# Shaping a nanobody against a Sphingobium DUF1330 protein

A tyrosine sits at the very end of a helix in our target, a DUF1330 domain-containing protein from Sphingobium, just before the chain turns through a glycine into a strand. That corner, with a neighbouring strand and helix, is the site facing our 124-residue nanobody.

Target sequence: MPMPTTMVVHMRIHDSGWLREYSEAVPPLLAEYGAYSFSAGKQVHRLEGTAPPPDRIAVIEFPSREAVEAFMADERYQKYKHMREAGSSSQIFIYPNAVPARGFA

Starting nanobody: QVQLVESGGGLVQAGGSLKVSCAASGRTSSIIYMAWFRQAPGKEREFVSGIGKKGFAFYADSVKGRFTISRDNTKNTVSLQMDSLKPEDTAVYYCAAVTSASVNYRGPSSYDYWGQGTQVTVSS

Predicted starting complex, target first:
């Protein structure tokens, strides 16, 4: 049984001109892979530590690591991946859910 | 629009197997995600399993390892193979579909289209 996999995105935005097109096109692609967004935060505050906070944090659940890999490799996503790479500095982390995540309402 | 029709429900002994199917018709190319929900007497409708267009699936904890969802995009069908059935699996099973992007596919309010349901009864 594949384990659900959480993706966490830390994004620092350099240019906002790509965001509308990205936000319209990417969610339907994610949905095809069964991905489910838990949250997206735009007012990120540092509570502890020395690293500056990202501008945005997104948390997305995928059915499996294989689903993450397939989504990231999808030819239709590559245009939007390049938009994100050109318009932001992003760190993307994934980890398997050892305990099944509870969905948000 | 989209119409969903379930089939394959019935009576089965505990430990047995059953397969339910859902046939979609209408504007089926617009379907992004399909799911099975179930509702037992006196309980809320609950998510069982869902599958995206690319074949990747989620399962509720209570059915992991026993149920398998599959999707045939050419026949516009979704099936749920239910093995090692238990009396607590007794419920009306509903097929549901999403045609627009949504952030919570486990919640019934995210689904645009629903079938009429098919009864699954597991005897002890």
């Amino acid at each position: 049984m594949p384990m659900p996999t959480t993706m966490v995105v830390h994004m620092r935005i350099h240019d906002s001109g790509w965001l509308r097109e990205y936000s319209e096109a990417v969610p339907p692609l994610l949905a095809e892979y069964g991905a489910y967004s838990f949250s997206a935060g735009k007012q990120v505050h540092r509570l502890e530590g020395t690293a500056p906070p990202p501008d945005r944090i997104a948390v997305i659940e995928f059915p499996s690591r294989e689903a993450v890999e397939a989504f990231m490799a999808d030819e239709r996503y590559q245009k939007y991946k390049h938009m994100r790479e050109a318009g932001s500095s992003s760190q993307i982390f994934i980890y398997p859910n050892a305990v099944p995540a509870r969905g948000f309402a | 629009q989209v119409q969903l029709v379930e089939s394959g429900g019935g009576l089965v002994q505990a430990g047995g197997s059953l397969k339910v199917s859902c046939a979609a018709s209408g504007r089926t190319s617009s379907i992004i995600y399909m799911a099975w929900f179930r509702q037992a007497p006196g309980k809320e409708r609950e998510f069982v399993s869902g599958i995206g267009k690319k074949g990747f699936a989620f399962y509720a904890d209570s059915v992991k390892g026993r149920f398998t969802i599959s999707r045939d995009n050419t026949k516009n069908t979704v099936s749920l193979q239910m093995d090692s059935l238990k009396p607590e699996d007794t419920a009306v099973y509903y097929c549901a579909a999403v045609t627009s992007a949504s952030v919570n596919y486990r919640g019934p309010s995210s689904y645009d289209y629903w079938g009429q349901g098919t009864q699954v009864t597991v005897s002890s």

Every structure and outcome here comes from computation, and none from measurement. Residues are numbered sequentially along each chain, without an antibody numbering scheme. Each design mutates the reference, meaning the best nanobody so far, and is compared with it.

## Design 1: Tyr105Trp

The nanobody's Tyr105, in CDR3, rests against target Ala31 and Ala35. With tryptophan there, predicted affinity is about the same, and the reference stays. The larger ring keeps those contacts, reaches Tyr36 and hydrogen-bonds to the Gly34 backbone, but binder Ala101 loses Pro27. Gains and losses may cancel.

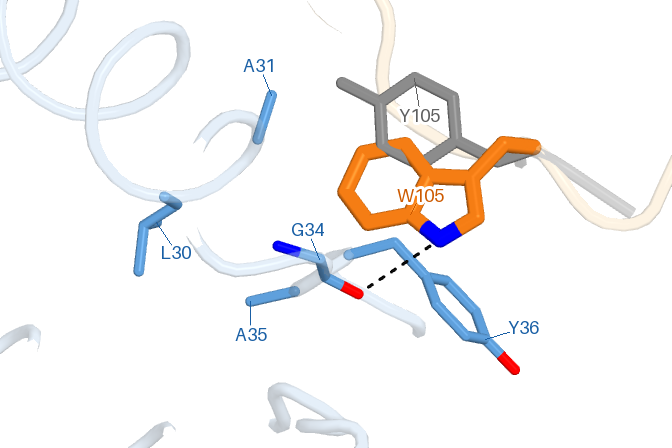
Tyr105Trp near target Ala31, Gly34, Ala35 and Tyr36, with the old side chain gray, the new one orange and target residues blue. Each close-up shows one of several predicted models, with close polar atoms joined by dashes; the text counts only contacts that most of the models share.

## Design 2: Gly52Arg + Phe56Met

Both positions are in CDR2. Gly52 grazes target Ala31, Glu32 and Gly34, while Phe56 nestles among target Tyr33, Pro63, Glu66, Ala67 and Ala70. This design is expected to be a much weaker binder and is dropped. No reliable complex emerges, so crowding at 52 and loss of the ring at 56 are both possible causes.

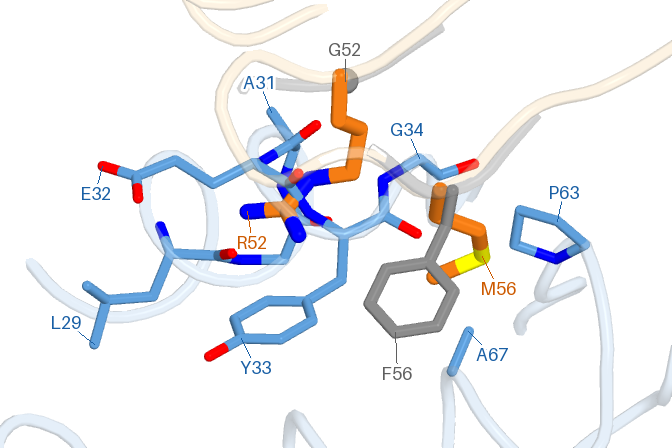
Gly52Arg + Phe56Met overlaid on the reference pose, near target Glu32, Tyr33 and Pro63.

## Design 3: Ser102Asn

Ser102, in CDR3, has no consistent contact with the target. Asparagine gives higher predicted affinity, and this becomes the reference. The new side chain only brushes target Pro27, too little to explain the gain.

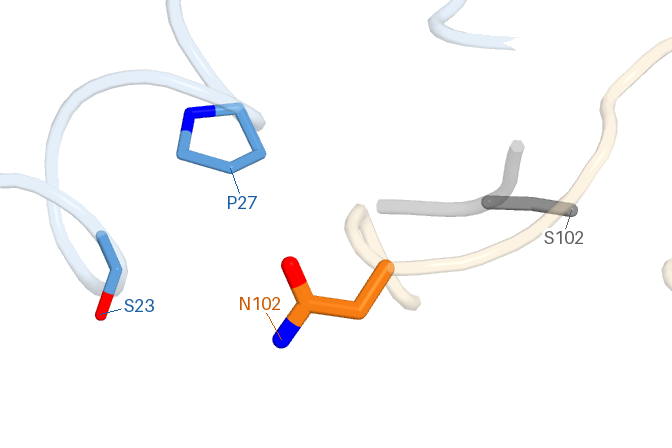
Ser102Asn with target Ser23 and Pro27.

## Design 4: Gly52Leu

Binder Gly52 lies lightly against target Ala31 and Glu32. Predicted affinity is far lower with leucine, so glycine stays. The model finds no convincing way to dock this variant. Probably CDR2 approaches the helix too closely to leave room for a large side chain, or needs a backbone shape that glycine allows.

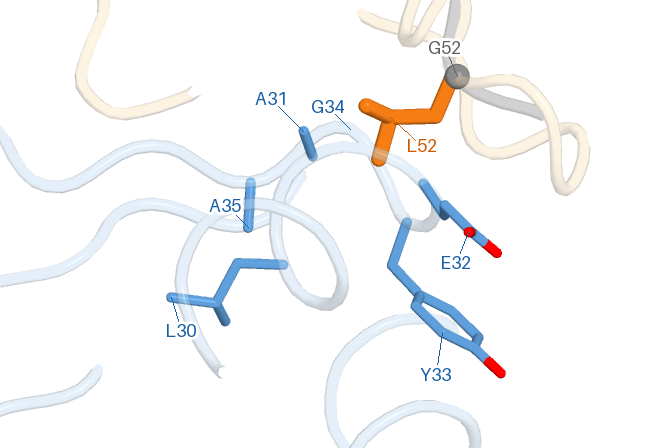
Gly52Leu overlaid on the reference pose, beside target Ala31, Glu32 and Gly34.

## Design 5: Tyr33Leu + Phe56Tyr + Phe58Asp

The nanobody's own Tyr33, in CDR1, covers target Gly34. Phe56 sits between the target's Tyr33 and the helix carrying Ala67, and Phe58, also in CDR2, touches Pro4, Glu61 and Pro63. The combination is expected to be a far weaker binder and is set aside, with no trustworthy pose. Aspartate beside Glu61 could be repelled, and a hydroxyl at 56 may fit poorly, but the effects cannot be separated.

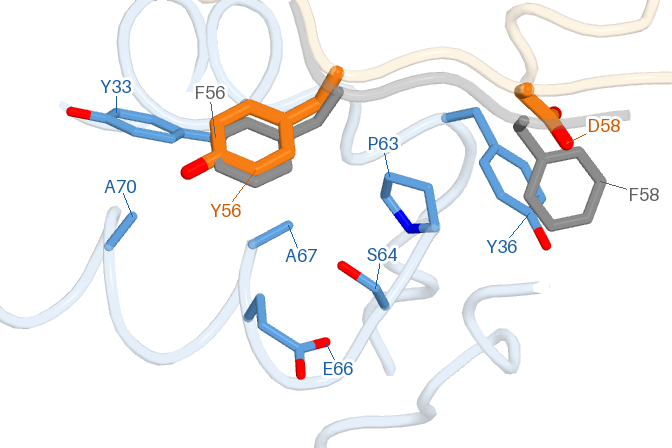
Phe56Tyr and Phe58Asp near target Tyr33, Pro63 and Ala67.

## Design 6: Ile32Tyr

Ile32, in CDR1, leans on target Ala31. Tyrosine leaves predicted affinity essentially unchanged and is not adopted. Its ring extends along the helix to Pro28, but that extra surface seems to be worth little here.

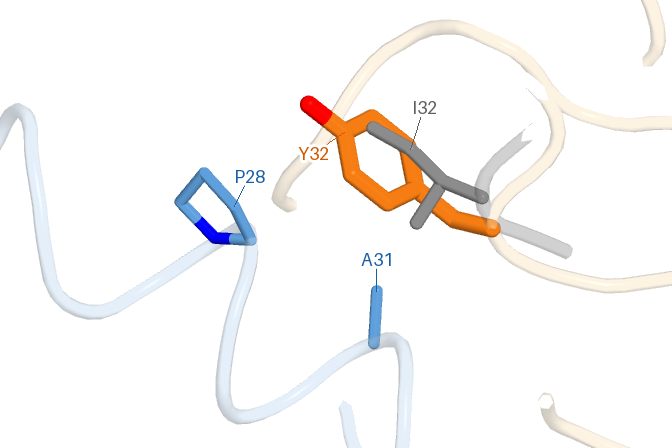
Ile32Tyr beside target Pro28 and Ala31.

## Design 7: Tyr33Trp + Phe56Ser + Asn102Asp

Binder Tyr33 contacts target Gly34, Phe56 occupies its niche beside Pro63, and Asn102 skims Pro27. Predicted affinity is much lower, and the reference holds. The binding mode becomes uncertain. Small, polar serine would leave the phenylalanine's niche largely empty, though the other mutations may contribute.

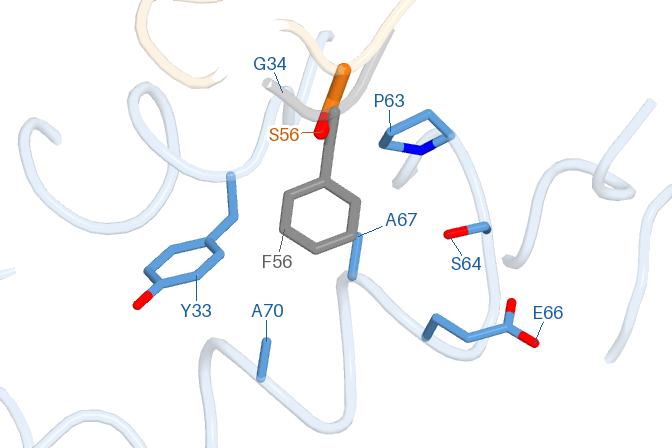
Phe56Ser among target Tyr33, Pro63, Ala67 and Ala70.

## Design 8: Phe56Asn + Ala101Ile + Arg106His

Along with Phe56, this changes two CDR3 residues: Ala101, which meets target Pro27 and Pro28, and Arg106, which forms a salt bridge with Glu61. The result is expected to be a much weaker binder and goes no further. Without a dependable pose, we can only suspect the loss of the nonpolar ring, the charge pair, or both.

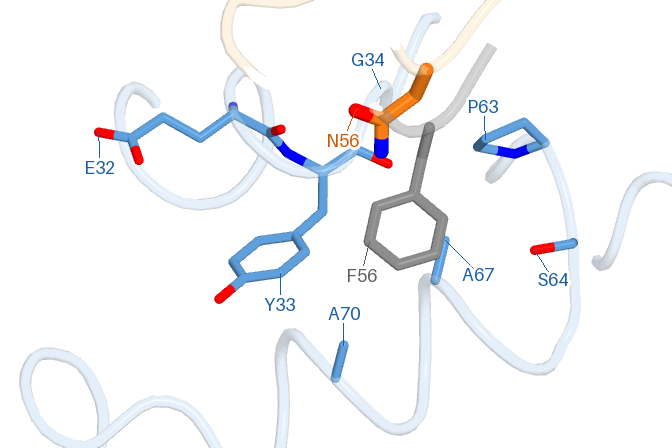
Phe56Asn near target Tyr33, Pro63 and Ala67.

## Design 9: Phe56Val

Here Phe56 changes alone, at its post against target Tyr33, Pro63, Glu66, Ala67 and Ala70. Predicted affinity is far lower, and phenylalanine stays. No credible complex forms in the model, even though valine is hydrophobic. The niche probably needs the reach and flat face of the ring, and its loss could account for the earlier declines involving this position.

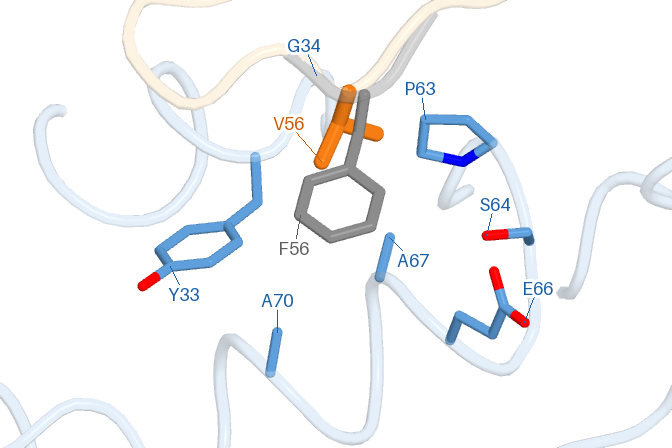
Phe56Val overlaid on the reference pose, among target Tyr33, Pro63, Glu66, Ala67 and Ala70.

## Design 10: Phe58Arg

Binder Phe58 lies across target Pro4, Glu61 and Pro63. The arginine variant is expected to be a stronger binder and takes over as the reference. Arg58 keeps the Pro63 contact, forms a salt bridge with Glu61, and hydrogen-bonds to the backbones of Gly34 and Glu61. Its guanidinium group likely satisfies an acid and backbone carbonyls that a phenyl ring could only cover.

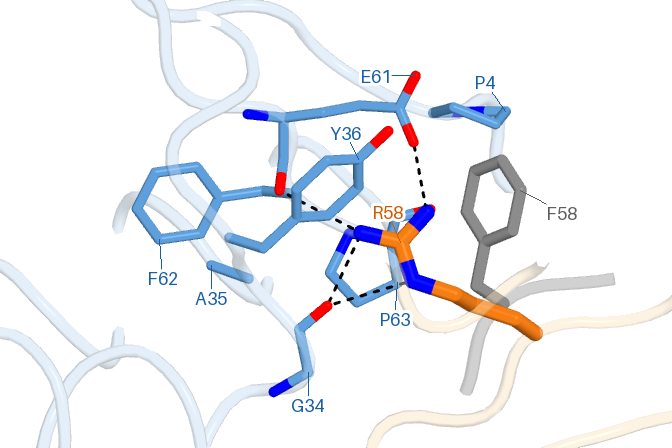
Phe58Arg with target Gly34, Glu61 and Pro63.

## Design 11: Tyr33Phe + Lys54Thr + Ala101Glu

Binder Tyr33 touches target Gly34, and Ala101 touches Pro27 and Pro28. Lys54, in CDR2, makes a backbone-to-backbone hydrogen bond with Glu32 and rests on target Glu32 and Tyr33, close to the like-charged Arg76. Predicted affinity hardly moves, so none of these is kept.

Phe33 still covers Gly34. Thr54 preserves the backbone bond, adds another to the Glu32 backbone and removes the charge near Arg76, while binder Ile32 picks up Glu32. Glu101 only grazes the helix, which may offset those gains.

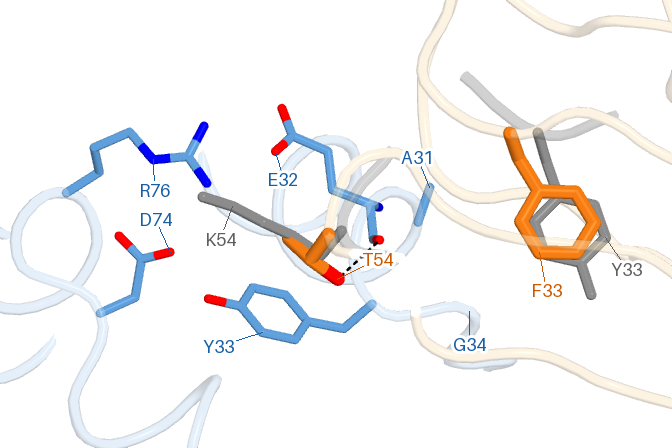
Lys54Thr and Tyr33Phe near target Glu32, Gly34 and Arg76.

## Design 12: Tyr105Arg

In the current reference, binder Tyr105 sits against target Tyr36. Arginine is expected to make neither a stronger nor a weaker binder, and is left behind. It also lies on Tyr36, while binder Arg106 gains Tyr36 and Phe38 and Asn104 loses Tyr36. The loop seems to trade contacts without needing a ring at 105.

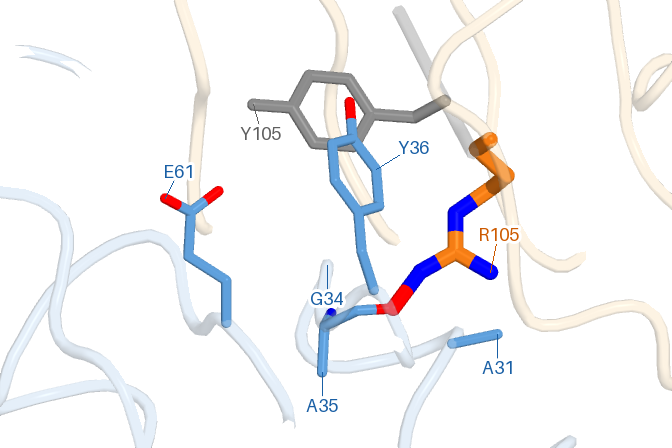
Tyr105Arg near target Gly34, Tyr36 and Glu61.

## Design 13: Lys54Tyr + Phe56Val

Lys54 lies against target Glu32 and Tyr33, and Phe56 meets the same tyrosine along with Pro63 and the adjoining helix. Predicted affinity is much lower, and the pair is discarded. No pose can be trusted. Valine at 56 did this alone, so we learn only that tyrosine at 54 does not rescue it.

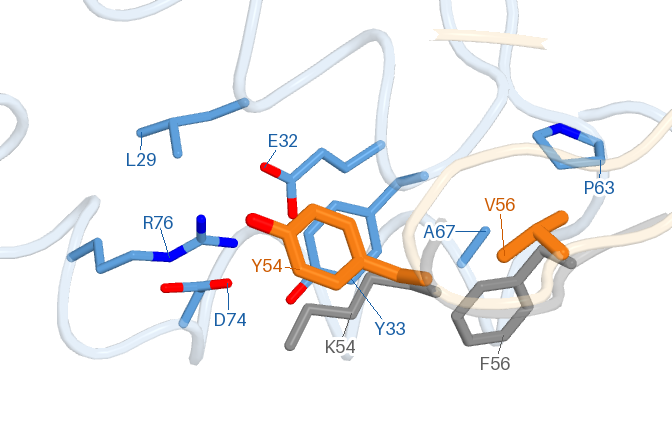
Lys54Tyr + Phe56Val overlaid on the reference pose, near target Glu32, Tyr33, Pro63 and Arg76.

## Design 14: Ile32Trp + Tyr33Met + Phe56Lys

In CDR1, Ile32 contacts target Ala31 and Tyr33 contacts Gly34, while CDR2's Phe56 fills its usual niche. This is expected to be a far weaker binder, leaving the reference in place. The model cannot settle on a complex. A charged lysine in a largely nonpolar niche is the likeliest cause, though the CDR1 mutations are not cleared.

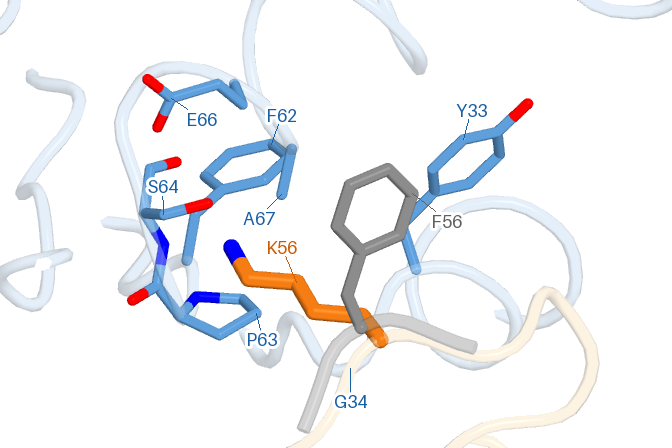
Phe56Lys overlaid on the reference pose, near target Tyr33, Pro63 and Glu66.

## Design 15: Ile32Tyr + Tyr105Pro

Binder Ile32 rests on target Ala31, and Tyr105 on Tyr36. Together the mutations give higher predicted affinity, and both enter the reference.

Tyr32 again reaches Pro28, and Pro105 keeps the Tyr36 contact. Binder Asn102 leaves Pro27 to lie against Ser37 and hydrogen-bond to its backbone. Proline may hold CDR3 in a shape that suits this strand. Ile32Tyr was neutral on an earlier reference, which points toward the proline without excluding a joint effect.

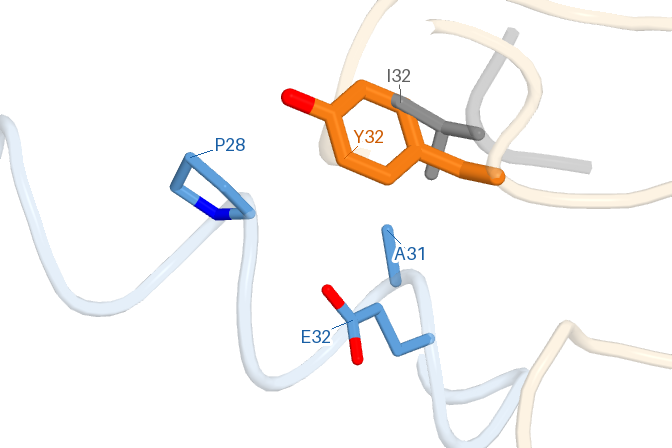
Ile32Tyr with target Pro28, Ala31 and Glu32.

## Design 16: Tyr33Ile + Lys53Arg + Gly107Tyr

Binder Tyr33 covers target Gly34. Lys53, in CDR2, lies against Glu32 and shares a backbone hydrogen bond with it, and Gly107, in CDR3, makes no lasting contact. The design is expected to be a stronger binder, so all three carry forward.

Ile33 and Arg53 repeat their predecessors' contacts, and Tyr107 stays clear of the target. The additions are elsewhere: binder Tyr32 reaches Glu32, and Asn104 hydrogen-bonds to Tyr36. The loops may settle better, but no single mutation can claim the credit.

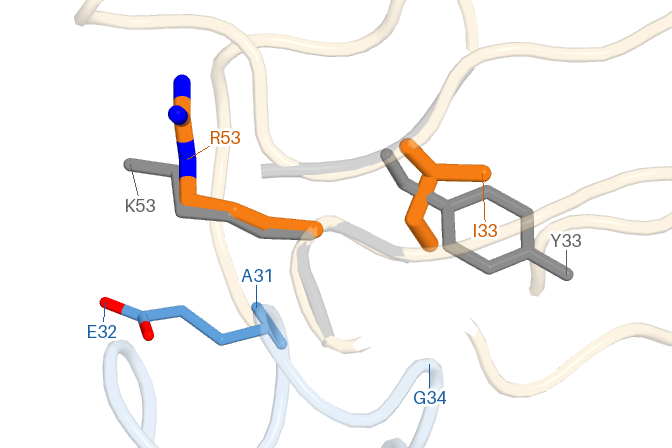
Lys53Arg and Tyr33Ile beside target Ala31, Glu32 and Gly34.

## Design 17: Gly52Ile + Arg58Phe + Thr99Ala

Binder Gly52 just meets target Glu32 and Gly34, Arg58 bonds to Glu61 and the Gly34 backbone, and CDR3's Thr99 has no regular partner on the target. Predicted affinity is far lower, and nothing is retained. Docking becomes unreliable. Losing Arg58 probably costs something, but earlier designs docked with phenylalanine there, so bulk at 52 is the stronger suspect.

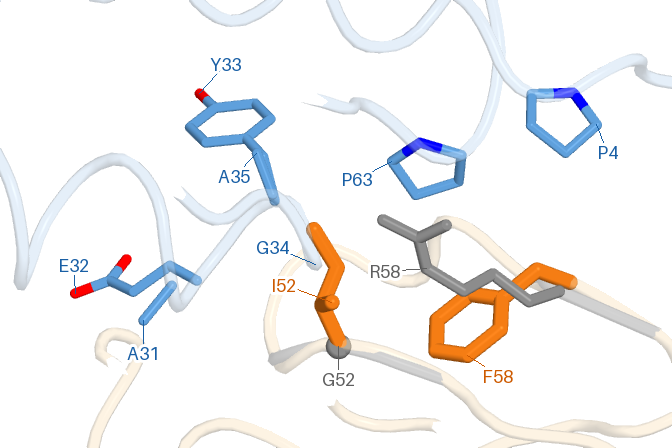
Arg58Phe and Gly52Ile overlaid on the reference pose, near target Glu32, Gly34 and Pro63.

## Design 18: Pro105Met

The nanobody's Pro105 sits against target Tyr36. With methionine, the design is expected to be a weaker binder, so proline remains. Met105 contacts Gly34 instead. Binder Arg58 gains Pro4 but loses its hydrogen bonds to the Gly34 and Glu61 backbones, and Asn104 loses its bond to Tyr36. This fits the idea that proline helps position its neighbours.

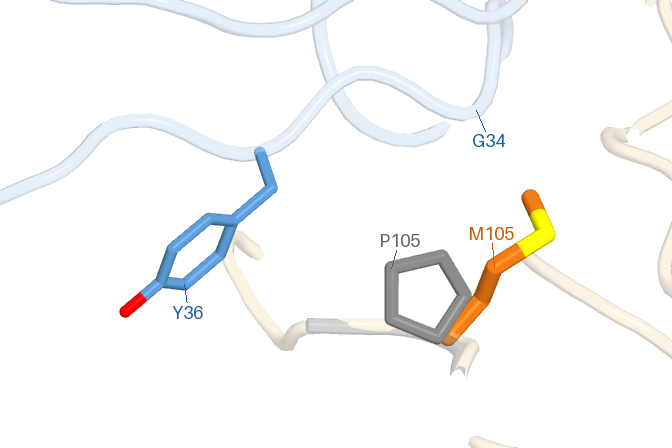
Pro105Met with target Gly34 and Tyr36.

## Design 19: Ala101Trp

Binder Ala101 touches target Pro27. Predicted affinity with tryptophan is comparable, and the reference is unchanged. The indole spreads over Pro27 and Pro28, suggesting that this edge of the site has room for bulk but offers little in return.

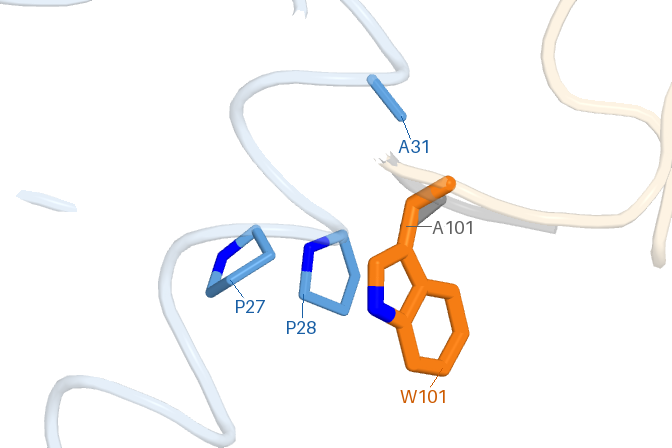
Ala101Trp near target Pro27, Pro28 and Ala31.

## What this target wants from a binder

The best nanobody is design 16, carrying Ile32Tyr + Tyr33Ile + Lys53Arg + Phe58Arg + Ser102Asn + Tyr105Pro + Gly107Tyr. Its interface is modelled with confidence, and its predicted affinity is far higher than that of the starting nanobody.

Final nanobody: QVQLVESGGGLVQAGGSLKVSCAASGRTSSIYIMAWFRQAPGKEREFVSGIGRKGFARYADSVKGRFTISRDNTKNTVSLQMDSLKPEDTAVYYCAAVTSANVNPRYPSSYDYWGQGTQVTVSS

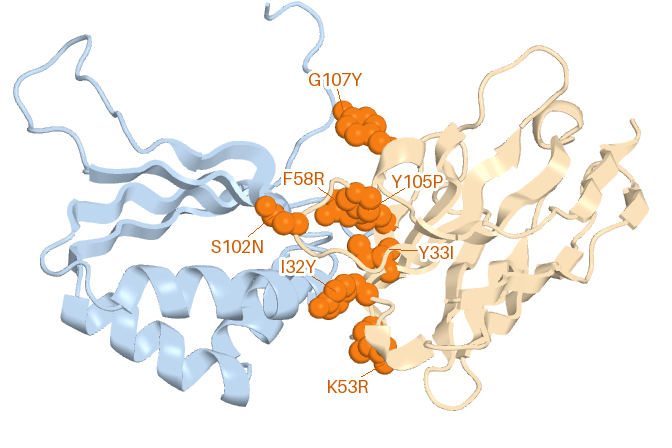
The final complex, with the target pale blue, the nanobody pale orange and side chains that differ from the start as orange spheres.

The predictions favor an interface anchored by CDR2. Binder position 56 wants phenylalanine between target Tyr33, Pro63 and the helix carrying Ala67. Position 52 is best left as glycine, with the backbones of 53 and 54 hydrogen-bonding to target Glu32. Arginine at 58 suits Glu61 and the nearby backbone. Binder Arg106 also pairs with Glu61, though it was never changed alone.

In CDR3, they favor asparagine at 102 and proline at 105, with Asn102 and Asn104 hydrogen-bonding to the target's strand at Ser37 and Tyr36. Binder positions 32, 33 and 101 look more forgiving, although larger rings at 32 or 101 brought no predicted gain alone.

Above all, the predictions argue against replacing Phe56 or putting a bulky side chain at 52. Every design that did either lost its well-defined pose and is expected to be a much weaker binder.